# Mutations at a minibinder's interface with a bacterial NUDIX protein

The target was a bacterial NUDIX domain-containing protein, possibly a single domain of a longer chain. The site consisted largely of loops, bordered by strands and a helix, and a 64-residue minibinder approached it with two helices. All structures and outcomes described here were computed, and none was measured experimentally.

Target sequence: MFWTSHPSFFRLWGRIPKPLRRRVVRLFSPSFTVGANVVVTDDQGRLLLVRHSYRAHWGLPGGLIERGEEPAVAAAREAREEVGIEVELLGDPVVTINTGFQQIDFIYRARPAPGSVAVPTSAEILEVGWFADDARPMLQSEAAAALGAVERPRH

Starting binder sequence: MALLQFDLPKSKAKTPEELRVEFMQQQAELVRKEFGDDDDVEQEAEQLGRRNFPRVKREWERRR

Here is the predicted structure of the unmutated complex.
Amino acid sequence: MFWTSHPSFFRLWGRIPKPLRRRVVRLFSPSFTVGANVVVTDDQGRLLLVRHSYRAHWGLPGGLIERGEEPAVAAAREAREEVGIEVELLGDPVVTINTGFQQIDFIYRARPAPGSVAVPTSAEILEVGWFADDARPMLQSEAAAALGAVERPRH
Amino acid sequence: MALLQFDLPKSKAKTPEELRVEFMQQQAELVRKEFGDDDDVEQEAEQLGRRNFPRVKREWERRR
Repeated sequence: MFWTSHPSFFRLWGRIPKPLRRRVVRLFSPSFTVGANVVVTDDQGRLLLVRHSYRAHWGLPGGLIERGEEPAVAAAREAREEVGIEVELLGDPVVTINTGFQQIDFIYRARPAPGSVAVPTSAEILEVGWFADDARPMLQSEAAAALGAVERPRH
Repeated sequence: MALLQFDLPKSKAKTPEELRVEFMQQQAELVRKEFGDDDDVEQEAEQLGRRNFPRVKREWERRR
């Protein structure tokens, strides 16, 4: 419905208080879930992977962004919650969009903080491991896509 | 969808997070029984479970 093309729409729209305008926009906007994931690489170039209890294939540490949470904060929080480490995020995230699932993911490259030991830290994490490029286990399709996106130049 | 009908009478969860983990694991068990290790179906089930968990949580809280 393109009734916003009517000439008088914006004259009336501007008279509505901002909090109400925001509510109207939210009601008519498509919804996406938003996630944050980390591609954590150690000094040997090995990749940190996790296996959740509800997935057979291995994935990246990460999860959904909480209400009011910035993506970088969520990425670091998920690393702490799932594998018990602090990470140093390296630069800007790569953003991926899956329109089939209506999901946006922020993918951060990261290093483990010195002295970090990655272990299963929440009940949903069955396994944690560091994998060389030629020894990676079966990956979730979204993890494979995230790794491919991180390797591709953005500029 | 039958995979989203969580039966609460036997849940041992004491916190919402414990309930979420229990619910997601039960959904995964149903998926594996019917479809094996099909990653696409597991991803679909995970997404559906996360979207429907708020209703499961409300029902769990109501019964307590």

On the target, the site included a loop carrying S53, Y54, R55 and A56, a second aromatic residue at F101, and two acidic patches, S122 to E124 and Q140 to E142. Each mutant was made from the best design so far and compared with it. Mutations always refer to the binder.

## E42Y and E46Y

Binder E42 lay against target R55 and A56, hydrogen bonding to the A56 backbone, while binder E46 touched target Y54 and formed a salt bridge with R55. With tyrosine at both positions, predicted binding was reduced, and no reliable pose emerged. Replacing two acids beside an arginine with bulky rings may have cost both charge pairing and fit.

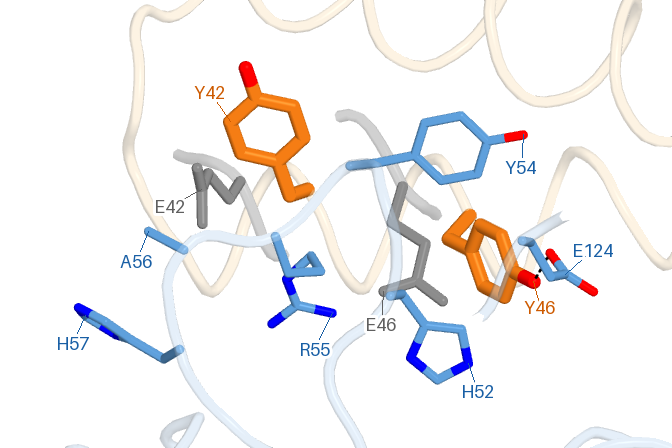
E46Y and E42Y near target Y54, R55 and A56, with old side chains gray, new ones orange and target residues blue. Throughout, dashed lines are the polar contacts of just the one model drawn; the text goes by what most predictions agree on, which may be fewer bonds.

## V21A, E42R, E46D and R51L

Besides the two acids facing target R55, this mutant changed binder V21, which grazed target A123 and E124, and binder R51, which hydrogen bonded to the target F101 backbone. The modelled interface deteriorated, leaving the binder's placement uncertain. An arginine at 42 could repel target R55, although any of the mutations might have contributed.

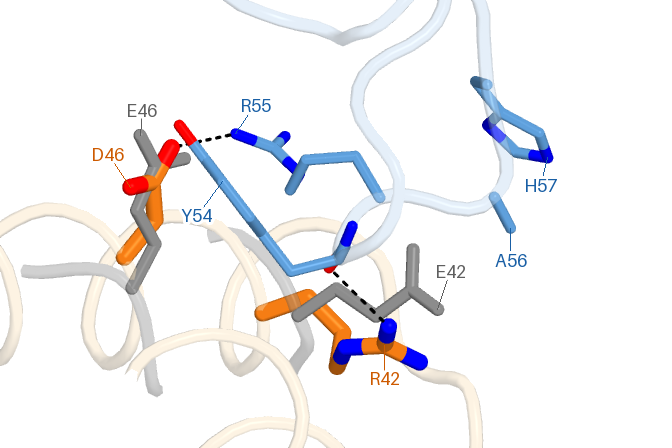
E46D and E42R beside target Y54, R55, A56 and H57.

## R20T and Q47Y

Binder R20 formed a salt bridge with target E124, and binder Q47 touched target F101 and hydrogen bonded to Q103. Predicted affinity fell, with no dependable pose. Threonine cannot supply arginine's charge or reach, and tyrosine may have been too large to replace the glutamine.

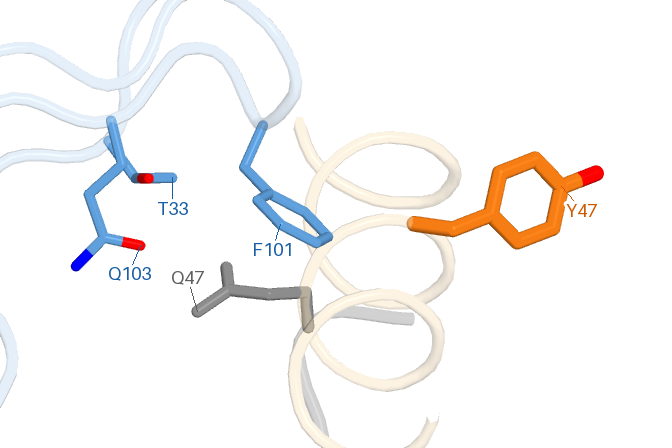
Q47Y, overlaid on the earlier design's pose, near target T33, F101 and Q103.

## R20F, A28S, Q43R and E46A

Binder R20 and E46 paired with target E124 and R55, respectively. Binder A28 rested on target Y54, and binder Q43 touched target F101 and E142 and hydrogen bonded to S141. The predicted effect was negative, and the complex was not modelled with confidence. As in the previous mutant, the bridge to E124 was removed, a plausible shared cause.

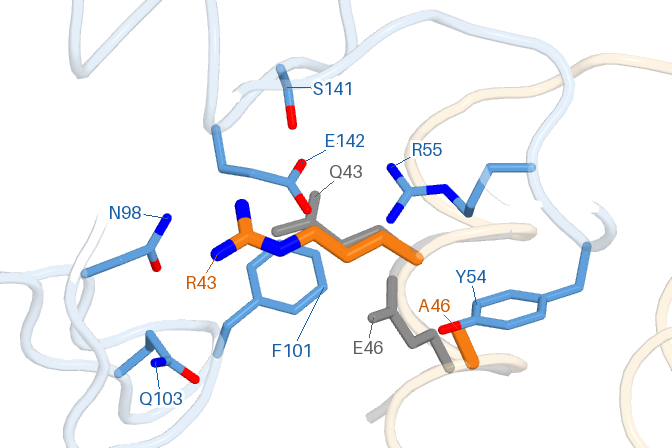
Q43R and E46A with target Y54, R55, F101, S141 and E142.

## E44M and E46L

Binder E44 lay on target F101, and binder E46 spanned target Y54 and R55. Hydrophobic side chains at both positions reduced predicted binding and gave no convincing pose. Nearby aromatic rings apparently did not guarantee a fit for larger nonpolar residues.

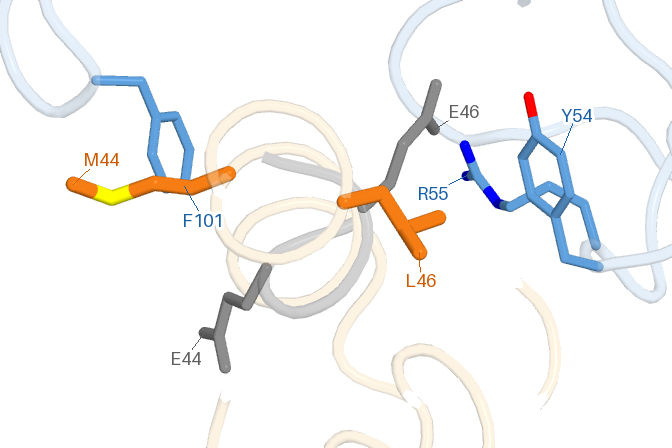
E46L and E44M near target Y54, R55 and F101.

## Q5E, E17D, Q25R and Q43R

Binder Q5 had no steady target contact, E17 sat near the like-charged target E124, Q25 hydrogen bonded to target S53, and Q43 met target F101, S141 and E142. The modelled interface improved, and all four mutations were carried forward.

Binder R43 formed a salt bridge with target E142 and lay against R55 and F101, while binder Q47 gained a hydrogen bond to the F101 backbone. Binder D17 no longer approached E124, R25 only brushed S53, and E5 made no steady contact. Better charge matching at both acidic patches was a likely reason, though Q43R had also appeared in a mutant that lost ground.

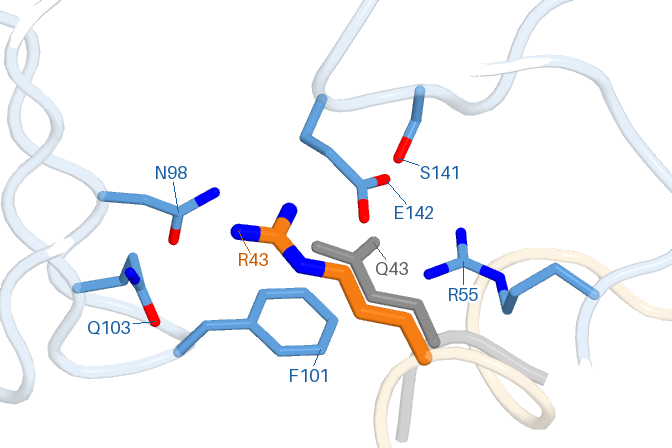
Q43R among target R55, F101, Q103, S141 and E142.

## M24V, D37F, E42Q and R43N

Binder M24 rested on target Y54, D37 on target A56, and E42 on target R55 with a bond to the A56 backbone. Binder R43 held the new bridge to target E142. Predicted affinity fell sharply, and no trustworthy pose remained. Neutralizing 42 and 43 while shortening 24 probably weakened several contacts at once.

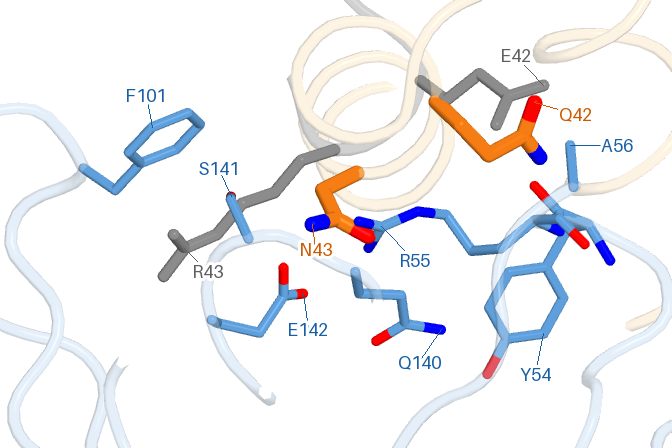
R43N and E42Q, overlaid on the earlier design's pose, near target R55, A56, F101 and E142.

## E42D and R50L

Binder E42 reached the backbone of target A56, and binder R50 hydrogen bonded to target Y54. Predicted binding was reduced, without a well-defined pose. Aspartate kept the charge but may have been too short, while leucine could not donate the bond to Y54.

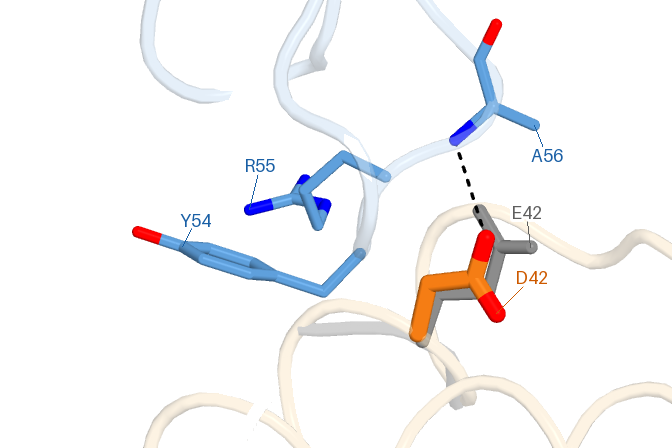
E42D beside target Y54, R55 and A56.

## R25K, E42D, R43F and E44R

Binder R25 brushed target S53, E42 contacted target R55 and A56, R43 paired with target E142, and E44 touched target F101. The modelled interface deteriorated and the pose became unreliable. Shortening 42 again, or removing the charge at 43, could account for this.

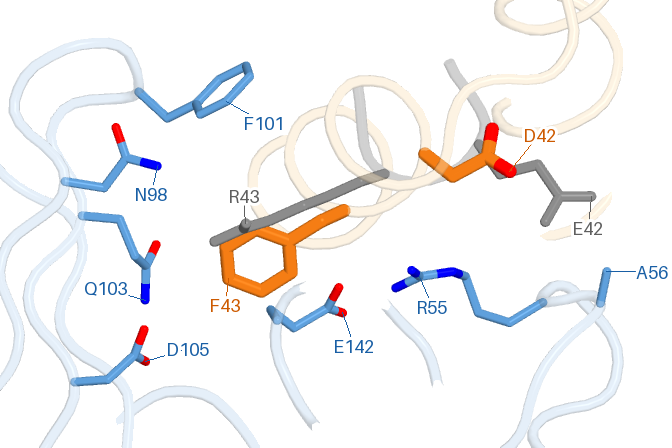
R43F and E42D with target R55, A56, F101 and E142.

## L3D, K10G, R50K and R55N

Binder L3, K10 and R55 had no steady contact with the target, whereas binder R50 bonded to target Y54. The predicted effect was strongly negative, with no credible placement. Lysine may not have reproduced arginine's hydrogen-bonding geometry, but the other mutations could have disturbed the binder's own fold.

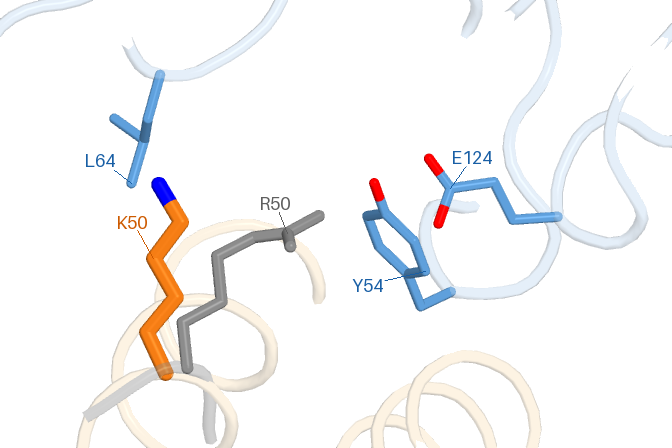
R50K, overlaid on the earlier design's pose, near target Y54, L64 and E124.

## V21A and R64Q

Binder V21 now lay against target A123 and E124, and the binder's terminal R64 made no steady contact. Predicted affinity rose, and both mutations were kept.

Binder A21 retained valine's partners, and Q64 remained out of steady contact. Binder D17 settled onto target S122 and A123, hydrogen bonding to the A123 backbone, while binder D39 lost contact with target Q140. The smaller side chain at 21 may have let the first helix approach this loop more closely.

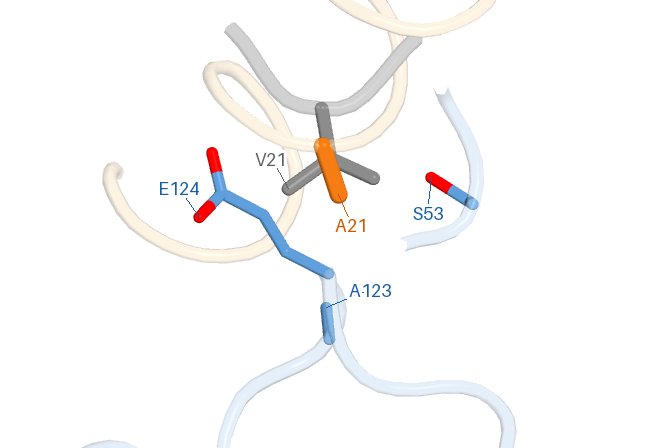
V21A beside target S53, A123 and E124.

## E46A and Q47K

Binder E46 touched target Y54 and paired with R55, but also sat near the acidic E142. Binder Q47 lay on target F101 and bonded to its backbone. Predicted binding was essentially unchanged, and neither mutation was retained.

Binder A46 still touched Y54, and binder R50 gained packing there, but K47 only grazed F101 and R43 left target R55. The salt bridge from 46 thus appeared dispensable. Relief of repulsion from E142 may have offset the lost bonds.

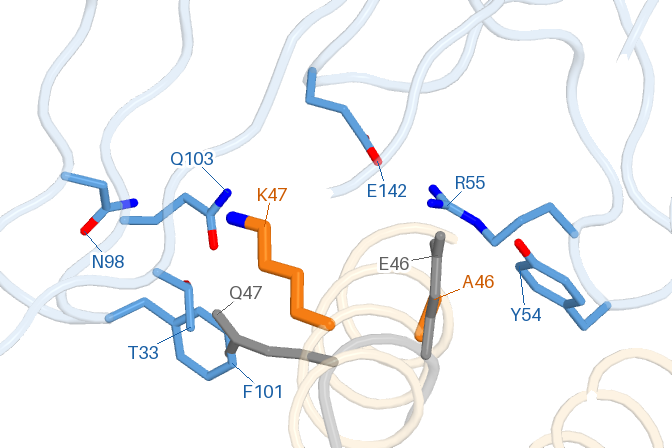
Q47K and E46A with target Y54, R55, F101, Q103 and E142.

## M24F, E42D, R43A and E46A

Binder M24 and E46 touched target Y54, E42 and E46 both formed salt bridges with target R55, and R43 paired with target E142. The modelled interface deteriorated severely, and no reliable pose was found. Since alanine at 46 had just been tolerated, the changes at 24, 42 and 43 were likelier causes.

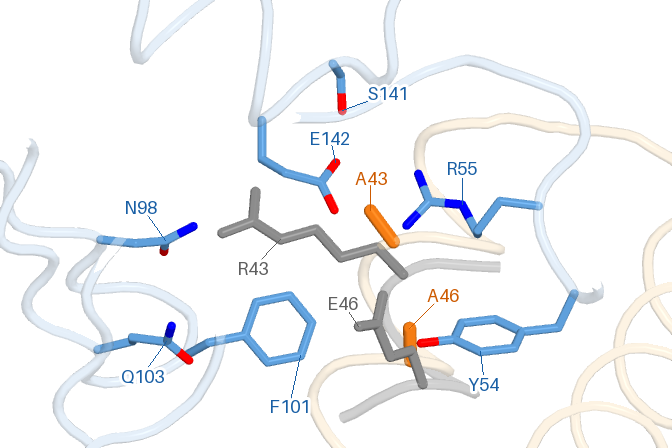
R43A and E46A near target Y54, R55, F101 and E142.

## E42S and E46L

Binder E42 and E46 both paired with target R55, and also touched A56 and Y54, respectively. Predicted binding was greatly reduced, leaving the pose unresolved. Removing both acids probably left that arginine poorly compensated.

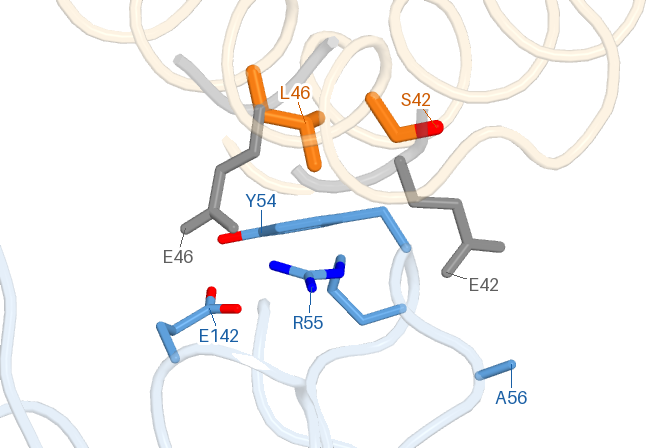
E46L and E42S beside target Y54, R55, A56 and E142.

## A28V and E46A

Binder A28 and E46 both contacted target Y54 from different helices, with E46 also near target R55 and E142. The predicted effect was positive, and this mutant became the best design so far.

Binder V28 and A46 both lay against Y54. Binder R43 gained a hydrogen bond to target S141 while losing contact with R55, and binder R51 reached target T33. Valine may have covered the ring better, while alanine removed a charge near E142 and left binder E42 to pair with R55. Neither mutation was tested alone.

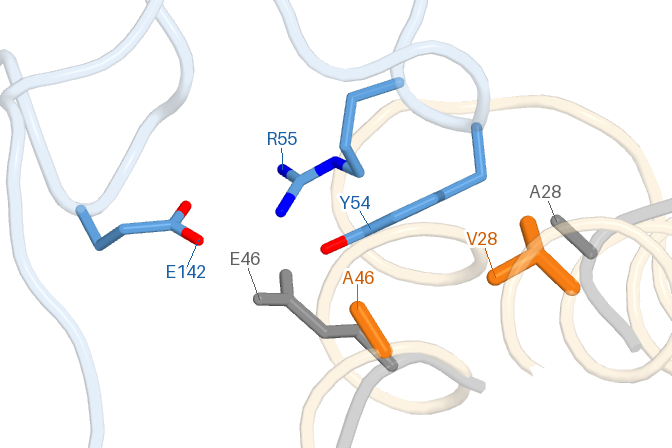
E46A and A28V around target Y54, R55 and E142.

## D17T, V28L, D40P and E42F

Binder D17 bonded to the target A123 backbone, V28 touched target Y54, D40 grazed target S141, and E42 held target R55 and A56. Predicted affinity dropped steeply, with no dependable pose. Losing the glutamate was one plausible cause, and a proline in the second helix was another.

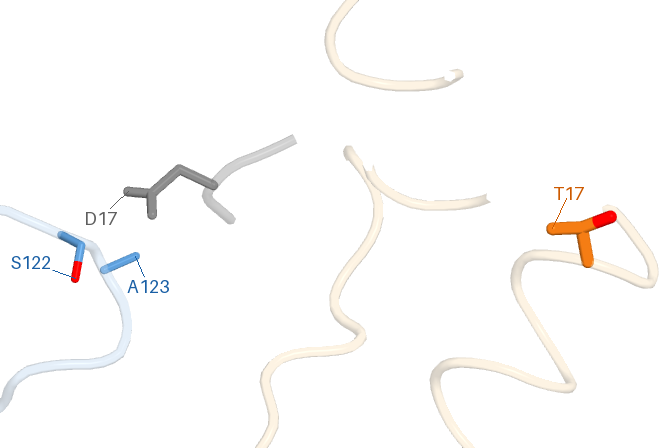
D17T, overlaid on the earlier design's pose, near target S122 and A123.

## E44L and A45G

Binder E44 lay on target F101, and binder A45 had no steady target contact. Predicted binding was improved, and both mutations were carried forward.

Binder L44 only brushed F101, and G45 still made no steady contact. Binder D40 gained packing on F101, but R43 lost both its hydrogen bond to target S141 and its salt bridge with E142. These contacts did not readily explain the gain.

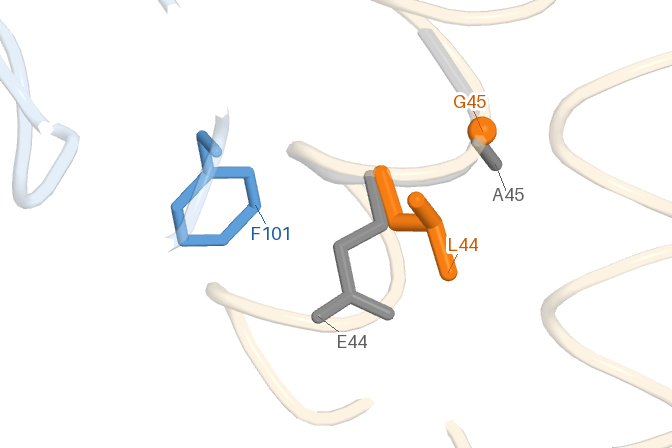
E44L and A45G near target F101.

## D40L and L44I

Binder D40 now touched target F101 and hydrogen bonded to S141, while binder L44 grazed F101. The modelled interface deteriorated markedly, and the binder could not be placed reliably. Leucine at 40 could not keep the side-chain bond to S141, and β-branched isoleucine may have suited the helix less well.

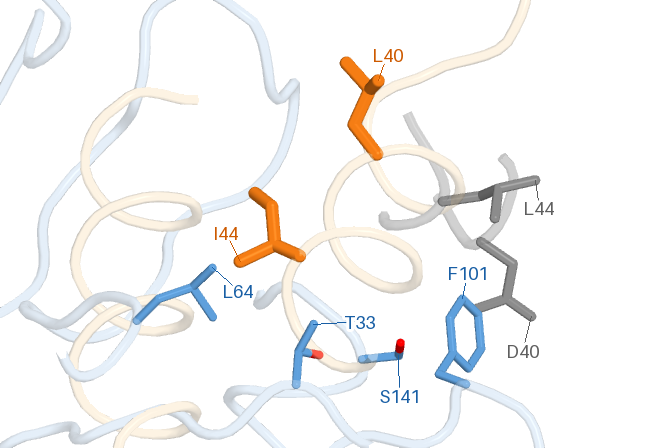
L44I and D40L, overlaid on the earlier design's pose, near target T33, L64, F101 and S141.

## The final design

The best design overall was the E44L and A45G mutant, which also carried Q5E, E17D, V21A, Q25R, A28V, Q43R, E46A and R64Q. Its interface was modelled with confidence, and its predicted binding was far better than that of the starting design.

Final binder sequence: MALLEFDLPKSKAKTPDELRAEFMRQQVELVRKEFGDDDDVERLGAQLGRRNFPRVKREWERRQ

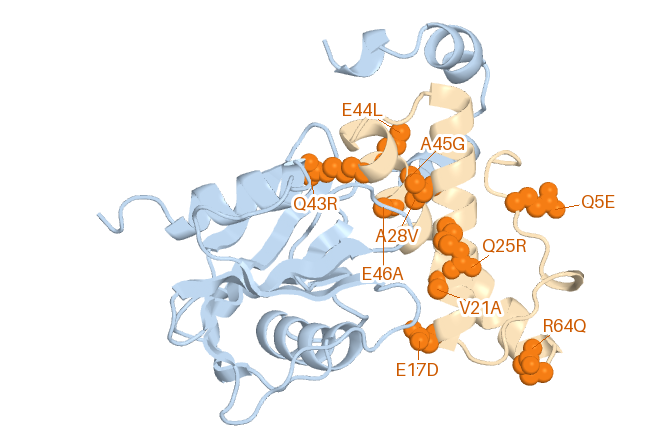
The final complex, with the target pale blue, the binder pale orange and side chains differing from the start as orange spheres.

## What the predictions favor at this site

Because mutations always came in groups, preferences at individual positions remain inferences. The predictions favored surrounding target Y54 with modest nonpolar side chains, namely binder M24, V28 and A46, together with a hydrogen bond from binder R50. At the adjacent target R55 and A56, they favored a full-length glutamate at binder position 42. Every mutant that replaced it fared worse, even with aspartate.

At target S122 to E124, the favored arrangement was binder D17 bonding to the backbone, a small A21, and R20 pairing with E124. Around target F101, S141 and E142, it was binder D40 and Q47 for hydrogen bonds and a long R43 for packing, although that arginine's salt bridge proved dispensable. Binder D39 and R32 also supplied polar contacts but were never varied.

The predictions argued against replacing binder R20, E42, R43 or R50, and against a second acid at 46, close to target E142. They also disfavored adding bulk indiscriminately: every mutant that introduced an aromatic residue at the interface had reduced predicted binding.